# Tuning a helical minibinder against a 14-3-3 protein

A tryptophan with an arginine right beside it marks the binding site on this target, a eukaryotic 14-3-3 domain-containing protein. The site is built mostly of helices, and a 69-residue minibinder meets it with its own second helix.

Target sequence: MSPAESSREDNVYMAKLAEQAERYEEMVEFMEKVAKTVNVEELTVEERNLLSVAYKNVIGARRASWRIISSIEQKEESRGNEDHVSLIKKYRGKVEAELSKICDGILQLLDSHLVPSTTIAESKVFYLKMKGDYHRLGLALNFSVFYYEIVNSPDRACSLAKQEDAGDEIKEAPKHESGGQE

Starting binder: SMLKYIIAFIKVFAKYGKKFLDLIKNGGSRKEFKLALKRFLFELDNIIWDMLMGESDEDLEERRRRRRQ

Predicted complex (target, then binder):
């Protein structure tokens, strides 16, 4: 058994342990190491599912945080607490950036390592489906930011709508809250 | 299955349809309409994300297999 094979087996074991311990950021780290060894051997069905589970949990946790932060932002806005709303918007933006980075991370693994490594059609279909899923999540995040800006700033929403055809938008938290809405 | 998401969408549209009609009848302010619209879009976005993050039958079967090992 080569050192690379032993290290891969250890990383798979540690990913399973991290899953049981609900330490999903570390689970992603272990499975990224496994994914980068596909030049030696393609991922097994088990390894592919562990990778998928790891990323879904990390993304899910950030989305859950985003929901809570957004809900509190709406409550503080209705109360007129502008200083709090400003702080909350910055914090929401940090979580949105983390979500974007995580989605980009799995897409980069798919493009650079996993899709190029496939030798059979079934594996290629699996990874292309997975790539599509994470692209849809990235678009959903961009749309969440976009419609939020529409509600808060009609002039900005109009400007952003014109920019959609230029390519993927790197979203940031809306900077202006005052509504010019119906 | 998809049925639970369809039901969730119907509930959100019914809830906010009633809310917007009430605002129209009662002469709701611009702020009230903006807030209602934001909450409506927020609830729709949550359902969309739940759909995208939902486990497939294949994912559930694989998880059950791992737990048996």
């Amino acid at each position: 058994m080569s050192p690379a094979e032993s290290s891969r087996e250890d990383n798979v074991y540690m990913a399973k342990l991290a899953e049981q311990a609900e330490r999903y950021e570390e689970m992603v780290e272990f499975m990224e190491k496994v994914a980068k060894t596909v030049n030696v051997e393609e991922l097994t069905v088990e390894e592919r599912n562990l990778l998928s589970v790891a990323y879904k949990n990390v993304i899910g946790a950030r989305r859950a945080s985003w929901r809570i932060i957004s809900s509190i932002e709406q409550k503080e806005e209705s109360r007129g607490n502008e200083d709090h709303v400003s702080l909350i918007k910055k914090y929401r933006g940090k979580v949105e950036a983390e979500l974007s980075k995580i989605c980009d991370g799995i897409l980069q693994l798919l493009d650079s390592h996993l899709v190029p490594s496939t030798t059979i059609a079934e594996s290629k279909v699996f990874y292309l489906k997975m790539k599509g899923d994470y692209h849809r999540l990235g678009l959903a995040l961009n749309f969440s930011v976009f419609y939020y800006e529409i509600v808060n700033s009609p002039d900005r929403a109009c400007s952003l709508a014109k920019q959609e055809d230029a390519g993927d938008e790197i979203k940031e938290a809306p900077k202006h809250e005052s509504g010019g809405q119906e | 299955s998809m049925l639970k998401y369809i039901i969730a969408f119907i509930k959100v549209f019914a809830k906010y349809g009633k809310k917007f009609l009430d605002l129209i009848k009662n002469g709701g302010s611009r702020k009230e309409f903006k807030l209602a619209l934001k909450r409506f879009l927020f609830e729709l976005d949550n359902i969309i994300w739940d759909m995208l993050m939902g486990e497939s039958d294949e994912d559930l079967e694989e998880r059950r297999r791992r737990r048996r090992q």

Every structure and binding effect described here is computed, not measured. Each variant makes two mutations in the reference, the best binder up to that point.

Variant 1. Binder K38 forms a salt bridge with target E77, hydrogen-bonds to N152 and lies against Q74, Y148 and V151. Binder L52 rests on target R136 and L137. Is the binder improved by K38→E/L52→R? Prediction: It appears not; binding worsens. No reliable bound pose emerges. Charge repulsion is a plausible cause, since the glutamate would face target E77 and the arginine would face target R136.

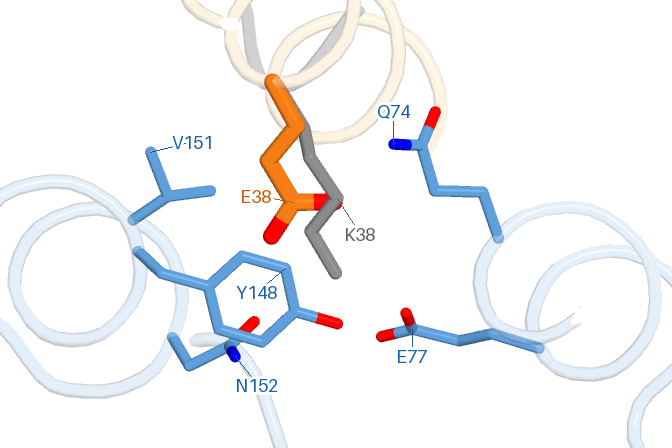
K38→E laid onto the earlier pose, with the old side chain gray, the new one orange, and target Q74, E77, Y148, V151 and N152 blue. Each close-up shows one of several predicted models, with close polar atoms joined by dashes; a bond that most other predictions lack is treated as absent in the text.

Variant 2. Binder R30 touches Q181 and E182 at the target's tail, and binder K34 sits on target V151. What affinity change is expected for R30→E/K34→R? Prediction: An increase, making this the new reference. E30 only grazes target P154, while R34 keeps V151 and adds a salt bridge to target E77. That new charge pair may explain the gain, though neither mutation is tested alone.

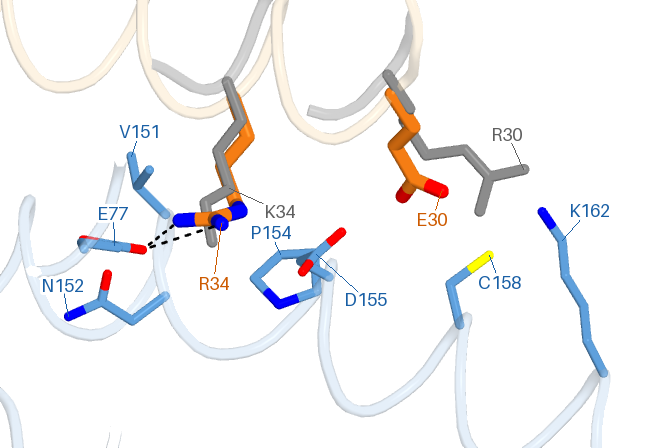
R30→E/K34→R, with target residues including E77, V151 and P154.

Variant 3. Binder R39 brushes target Q74 and S78, and binder D50 pairs with target R67. Would the binder bind better or worse after R39→Q/D50→L? Prediction: Much worse, apparently. The binder can no longer be placed with confidence. Leucine cannot replace the salt bridge to R67, which seems the likelier problem.

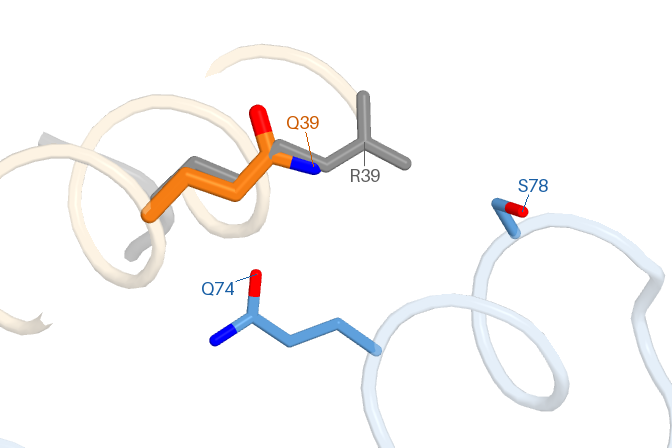
R39→Q beside target Q74 and S78.

Variant 4. Binder E30 lies just within reach of target P154, and binder L35 leans on target S78. Which binds more tightly, the E30→Q/L35→Q variant or the reference? Prediction: The reference does. Q30 has no lasting contact and Q35 hardly reaches S78. Binder W49 gains a hydrogen bond to target S144, but binder L52 loses target R136, so reduced packing may outweigh the new bond.

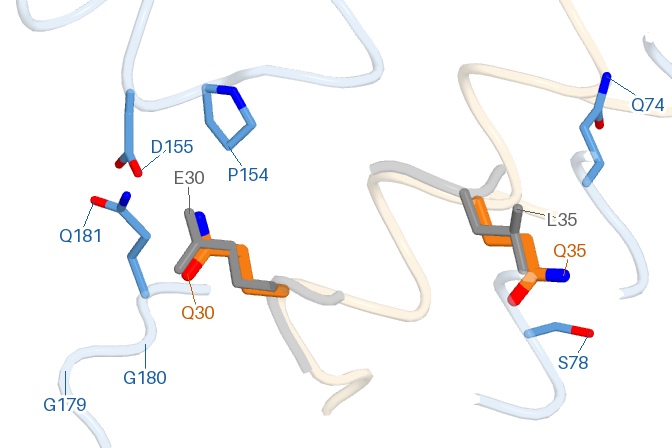
E30→Q/L35→Q, with target residues including Q74, S78 and P154.

Variant 5. Binder D45 makes a salt bridge to target R63 and a hydrogen bond to S144, while binder D50 pairs with target R67. Does D45→Y/D50→W strengthen or weaken binding? Prediction: It weakens binding sharply, leaving no dependable pose. Two target arginines lose their acidic partners at once, and the bulky rings may also fit poorly.

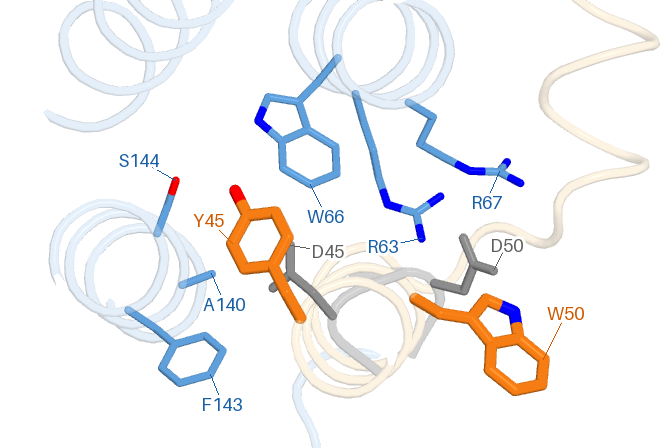
D45→Y/D50→W among target residues including R63, W66, R67 and S144.

Variant 6. Binder R39 skims target Q74 and S78, and binder L52 covers target R136 and L137. Is R39→N/L52→Q tolerated without loss of affinity? Prediction: No, a great deal is lost. The binder takes a different pose, with N39 touching target W66 and hydrogen-bonding to R92, and Q52 hydrogen-bonding to target D133 and R136. These polar contacts apparently cannot make up for the original fit.

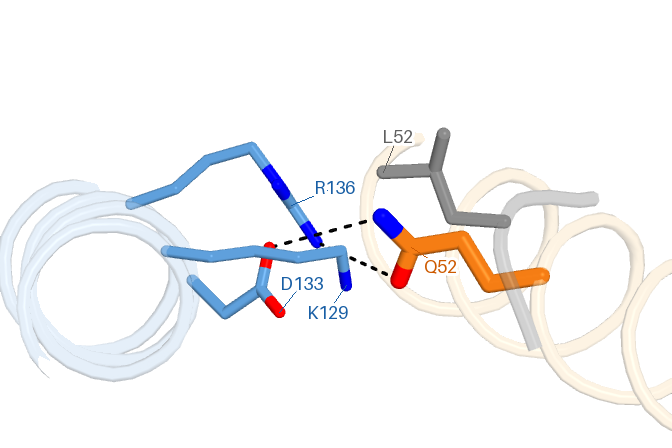
L52→Q near target K129, D133 and R136, with the old binder laid onto the new pose.

Variant 7. Binder N46 hydrogen-bonds to target R63 and R67, whereas binder R66 scarcely meets target N49. Does N46→Y/R66→M improve the binder? Prediction: It appears not; binding worsens greatly. The bound arrangement is uncertain. Position 46 is the stronger suspect, because a large ring is unlikely to reproduce a compact amide's bonds to two arginines.

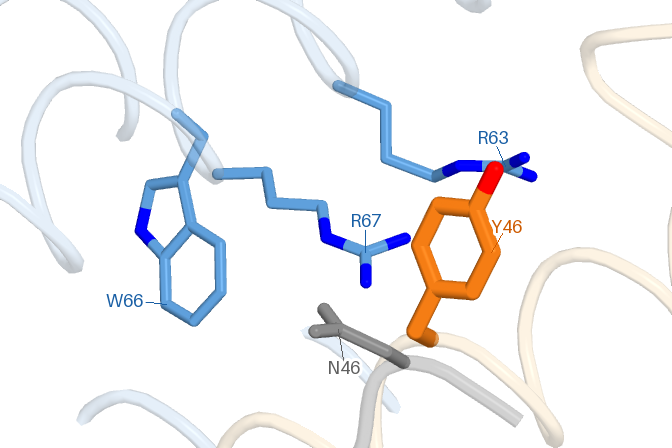
N46→Y beside target R63, W66 and R67.

Variant 8. Binder L37 touches target V151, and binder D45 engages target R63 and S144. What is the expected affinity change for L37→A/D45→E? Prediction: A large decrease, with no trustworthy pose. Glutamate keeps the charge but adds a carbon, which may spoil the geometry. Alanine also removes hydrophobic surface, so the blame cannot be assigned to either alone.

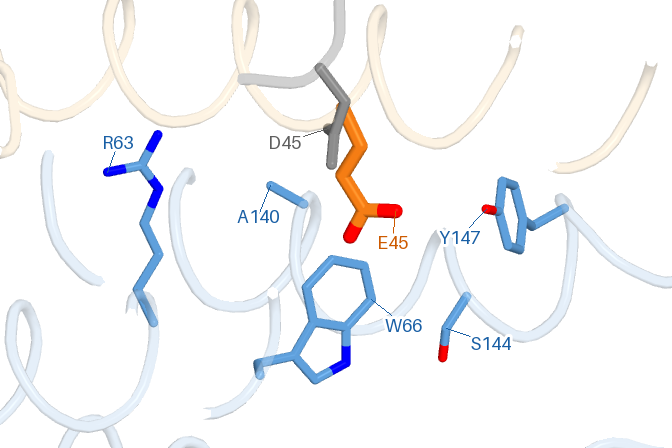
D45→E with target R63, W66, A140, S144 and Y147.

Variant 9. Binder R39 has only glancing contact with target Q74 and S78, while binder F42 nestles against target W66, R67 and S70. Would binding be better or worse after R39→H/F42→V? Prediction: Far worse. H39 hydrogen-bonds to target Q74, but V42 touches only target Y148, and binder L35 loses target S78. Valine is probably too small to fill the ring's place.

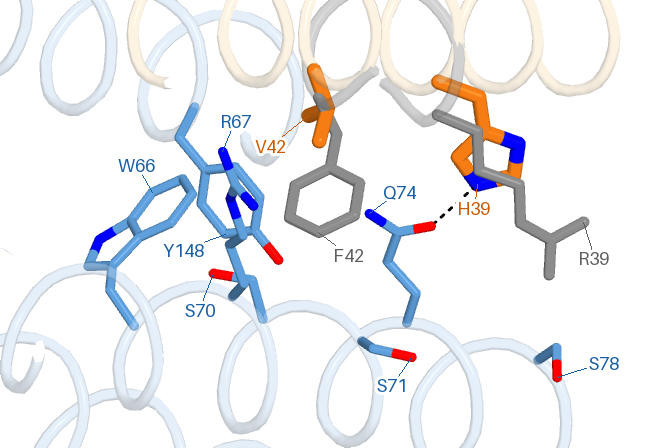
R39→H/F42→V, with target residues including W66, R67, Q74 and Y148.

Variant 10. Binder R34 pairs with target E77 and rests on V151, and binder F42 contacts target W66, R67 and S70. Compare R34→Q/F42→H with the reference: which binds more tightly? Prediction: The reference, by a wide margin. Q34 loses the salt bridge and merely brushes target V151 and P154, while H42 retains only target W66. The missing charge and the smaller, more polar ring could both contribute.

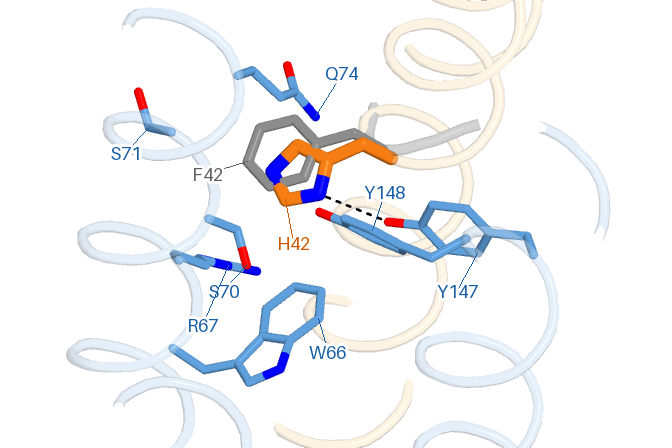
F42→H among target residues including W66, R67 and S70.

Variant 11. Binder N46 bonds to target R63 and R67, and binder W49 spreads over target R63, L137, A140 and L141. Is N46→Y/W49→Y expected to strengthen or weaken binding? Prediction: It weakens binding severely. No convincing pose is found. Tyrosine offers less hydrophobic surface than tryptophan, but N46→Y also appears in variant 7 and might account for the loss itself.

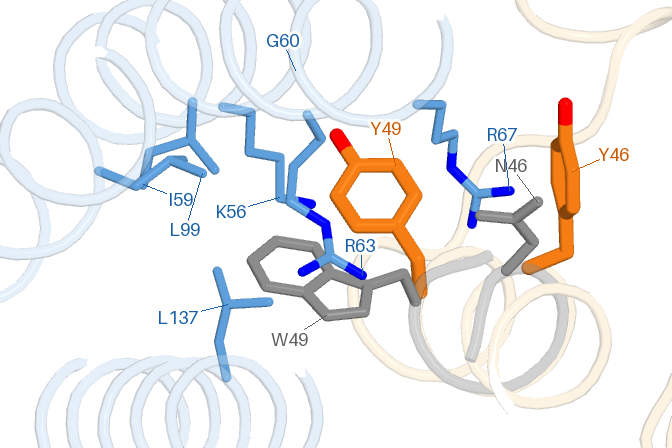
N46→Y/W49→Y, with target residues including I59, R63, R67 and L137.

Variant 12. Neither S56 nor L60 of the binder makes a steady contact with the target. Is S56→I/L60→N tolerated without loss of affinity? Prediction: Yes, and affinity even improves, so both mutations join the reference. I56 fits against target K56, D133, Y134 and L137, while N60 hydrogen-bonds to target S52 and touches V53. Binder E55 also gains a salt bridge to target R136, though binder K38 loses target Y148. The benefit probably comes from engaging more of the helix.

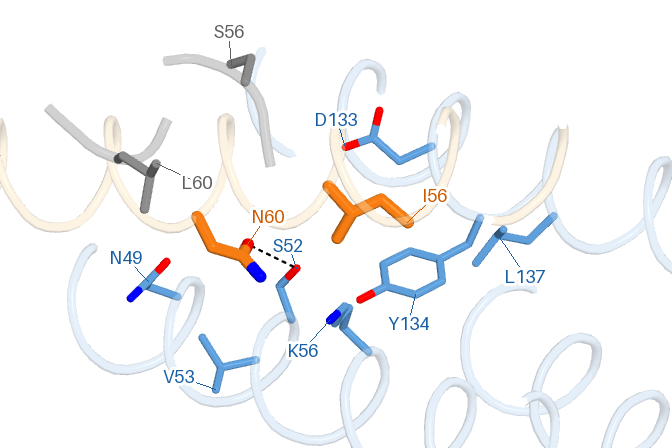
S56→I/L60→N near target S52, V53, K56, Y134 and L137, with the old binder laid onto the new pose.

Variant 13. Binder L35 now has no consistent contact, while binder M53 lies on target K56, I59 and L137. Is the binder improved by L35→E/M53→K? Prediction: It appears not; binding is much worse. The pose shifts and neither new residue holds on to the target. Binder K38 loses its salt bridge to target E77, and binder F42 leaves target W66 and R67. A lysine is plausibly unwelcome on a hydrophobic patch bordered by target K56.

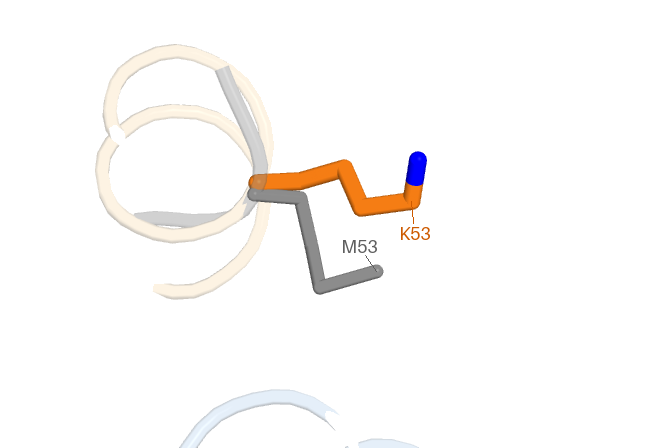
M53→K, with the old binder laid onto the new pose and no target residue close enough to draw.

Variant 14. Binder F42 touches target W66, R67, S70 and Q74. The binder's own R63 rests on target F126 and forms a salt bridge with D133. How should affinity change with F42→W/R63→Y? Prediction: It increases, and this becomes the reference. W42 contacts target W66, R67, S71 and Y148 and hydrogen-bonds to S70. Y63 keeps target F126 without the salt bridge, and binder N60 and R64 gain hydrogen bonds to target N49. A larger ring with an NH donor seems to suit position 42, although the two mutations share the credit.

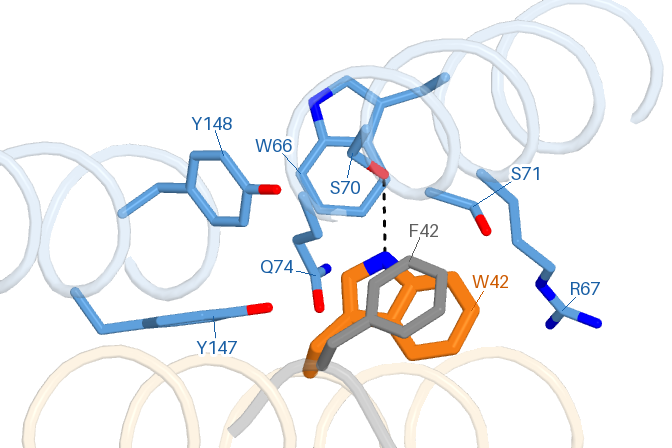
F42→W among target residues including W66, R67, S70, S71 and Y148.

Variant 15. Binder K38 bonds to target E77 and N152 and lies along Q74, Y148 and V151. Binder M53 covers target K56, I59 and L137. Would the binder bind better or worse after K38→M/M53→I? Prediction: Neither; it should be similar, and the reference stays. M38 gives up the polar bonds but adds target Y147, I53 keeps only target K56, and binder N46 loses a hydrogen bond to target R67. The contacts do not readily explain why these losses cost so little.

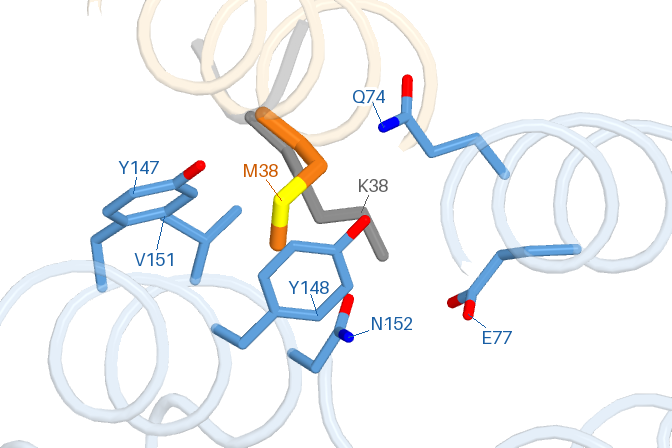
K38→M with target Q74, E77, Y147, Y148, V151 and N152.

Variant 16. Binder R34 by now touches only target V151, while binder K38 retains its contacts, including the salt bridge to target E77. Which binds more tightly, R34→L/K38→R or the reference? Prediction: Neither; they look equivalent, so the reference is kept. L34 still rests on V151, and R38 pairs with E77 while contacting target Y147, Y148 and V151. Each replacement seems to do much the same job as its predecessor.

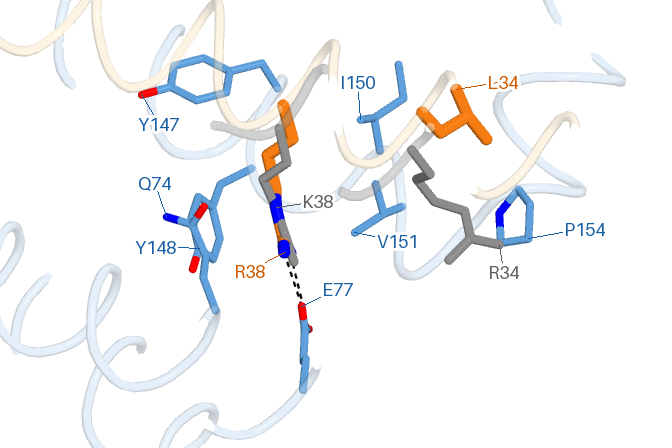
R34→L/K38→R, with target residues including E77, Y147, Y148 and V151.

The best design is variant 14, which carries R30→E/K34→R/F42→W/S56→I/L60→N/R63→Y and is predicted to bind far better than the starting binder.

Final binder: SMLKYIIAFIKVFAKYGKKFLDLIKNGGSEKEFRLALKRFLWELDNIIWDMLMGEIDEDNEEYRRRRRQ

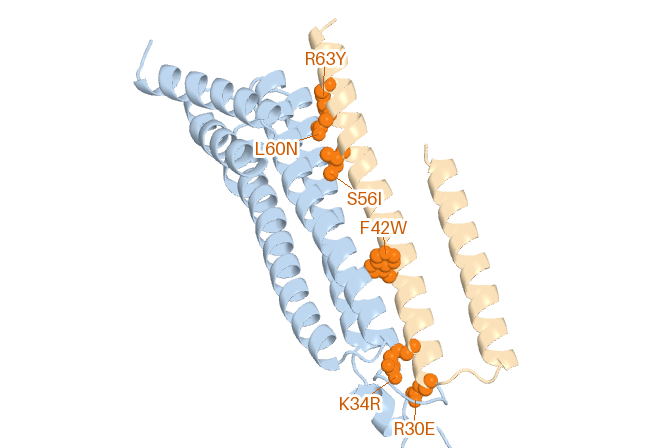
The final complex, with the target pale blue, the binder pale orange and the side chains that differ from the start as orange spheres.

What does this target want from a binder? The predictions favor a long helix with large aromatics at its center: tryptophan at binder position 42 against target W66, and another at 49 over target L137, A140 and L141. Around them, the binder's short polar D45, N46 and D50 engage target R63 and R67. Further along, the favored design has hydrophobic side chains at binder positions 52, 53 and 56 around target L137, a hydrogen-bonding amide at 60, and a ring at 63 against target F126.

The other end looks more forgiving. Arginine or leucine at binder position 34, and lysine, arginine or methionine at 38, can all cover target V151. Because the mutations come in pairs, each single-position preference is an inference. Still, the predictions argue against placing like charges opposite target E77, R136 or K56, shrinking the ring at binder position 42, or trading the short partners of the central arginines for longer or greasier side chains.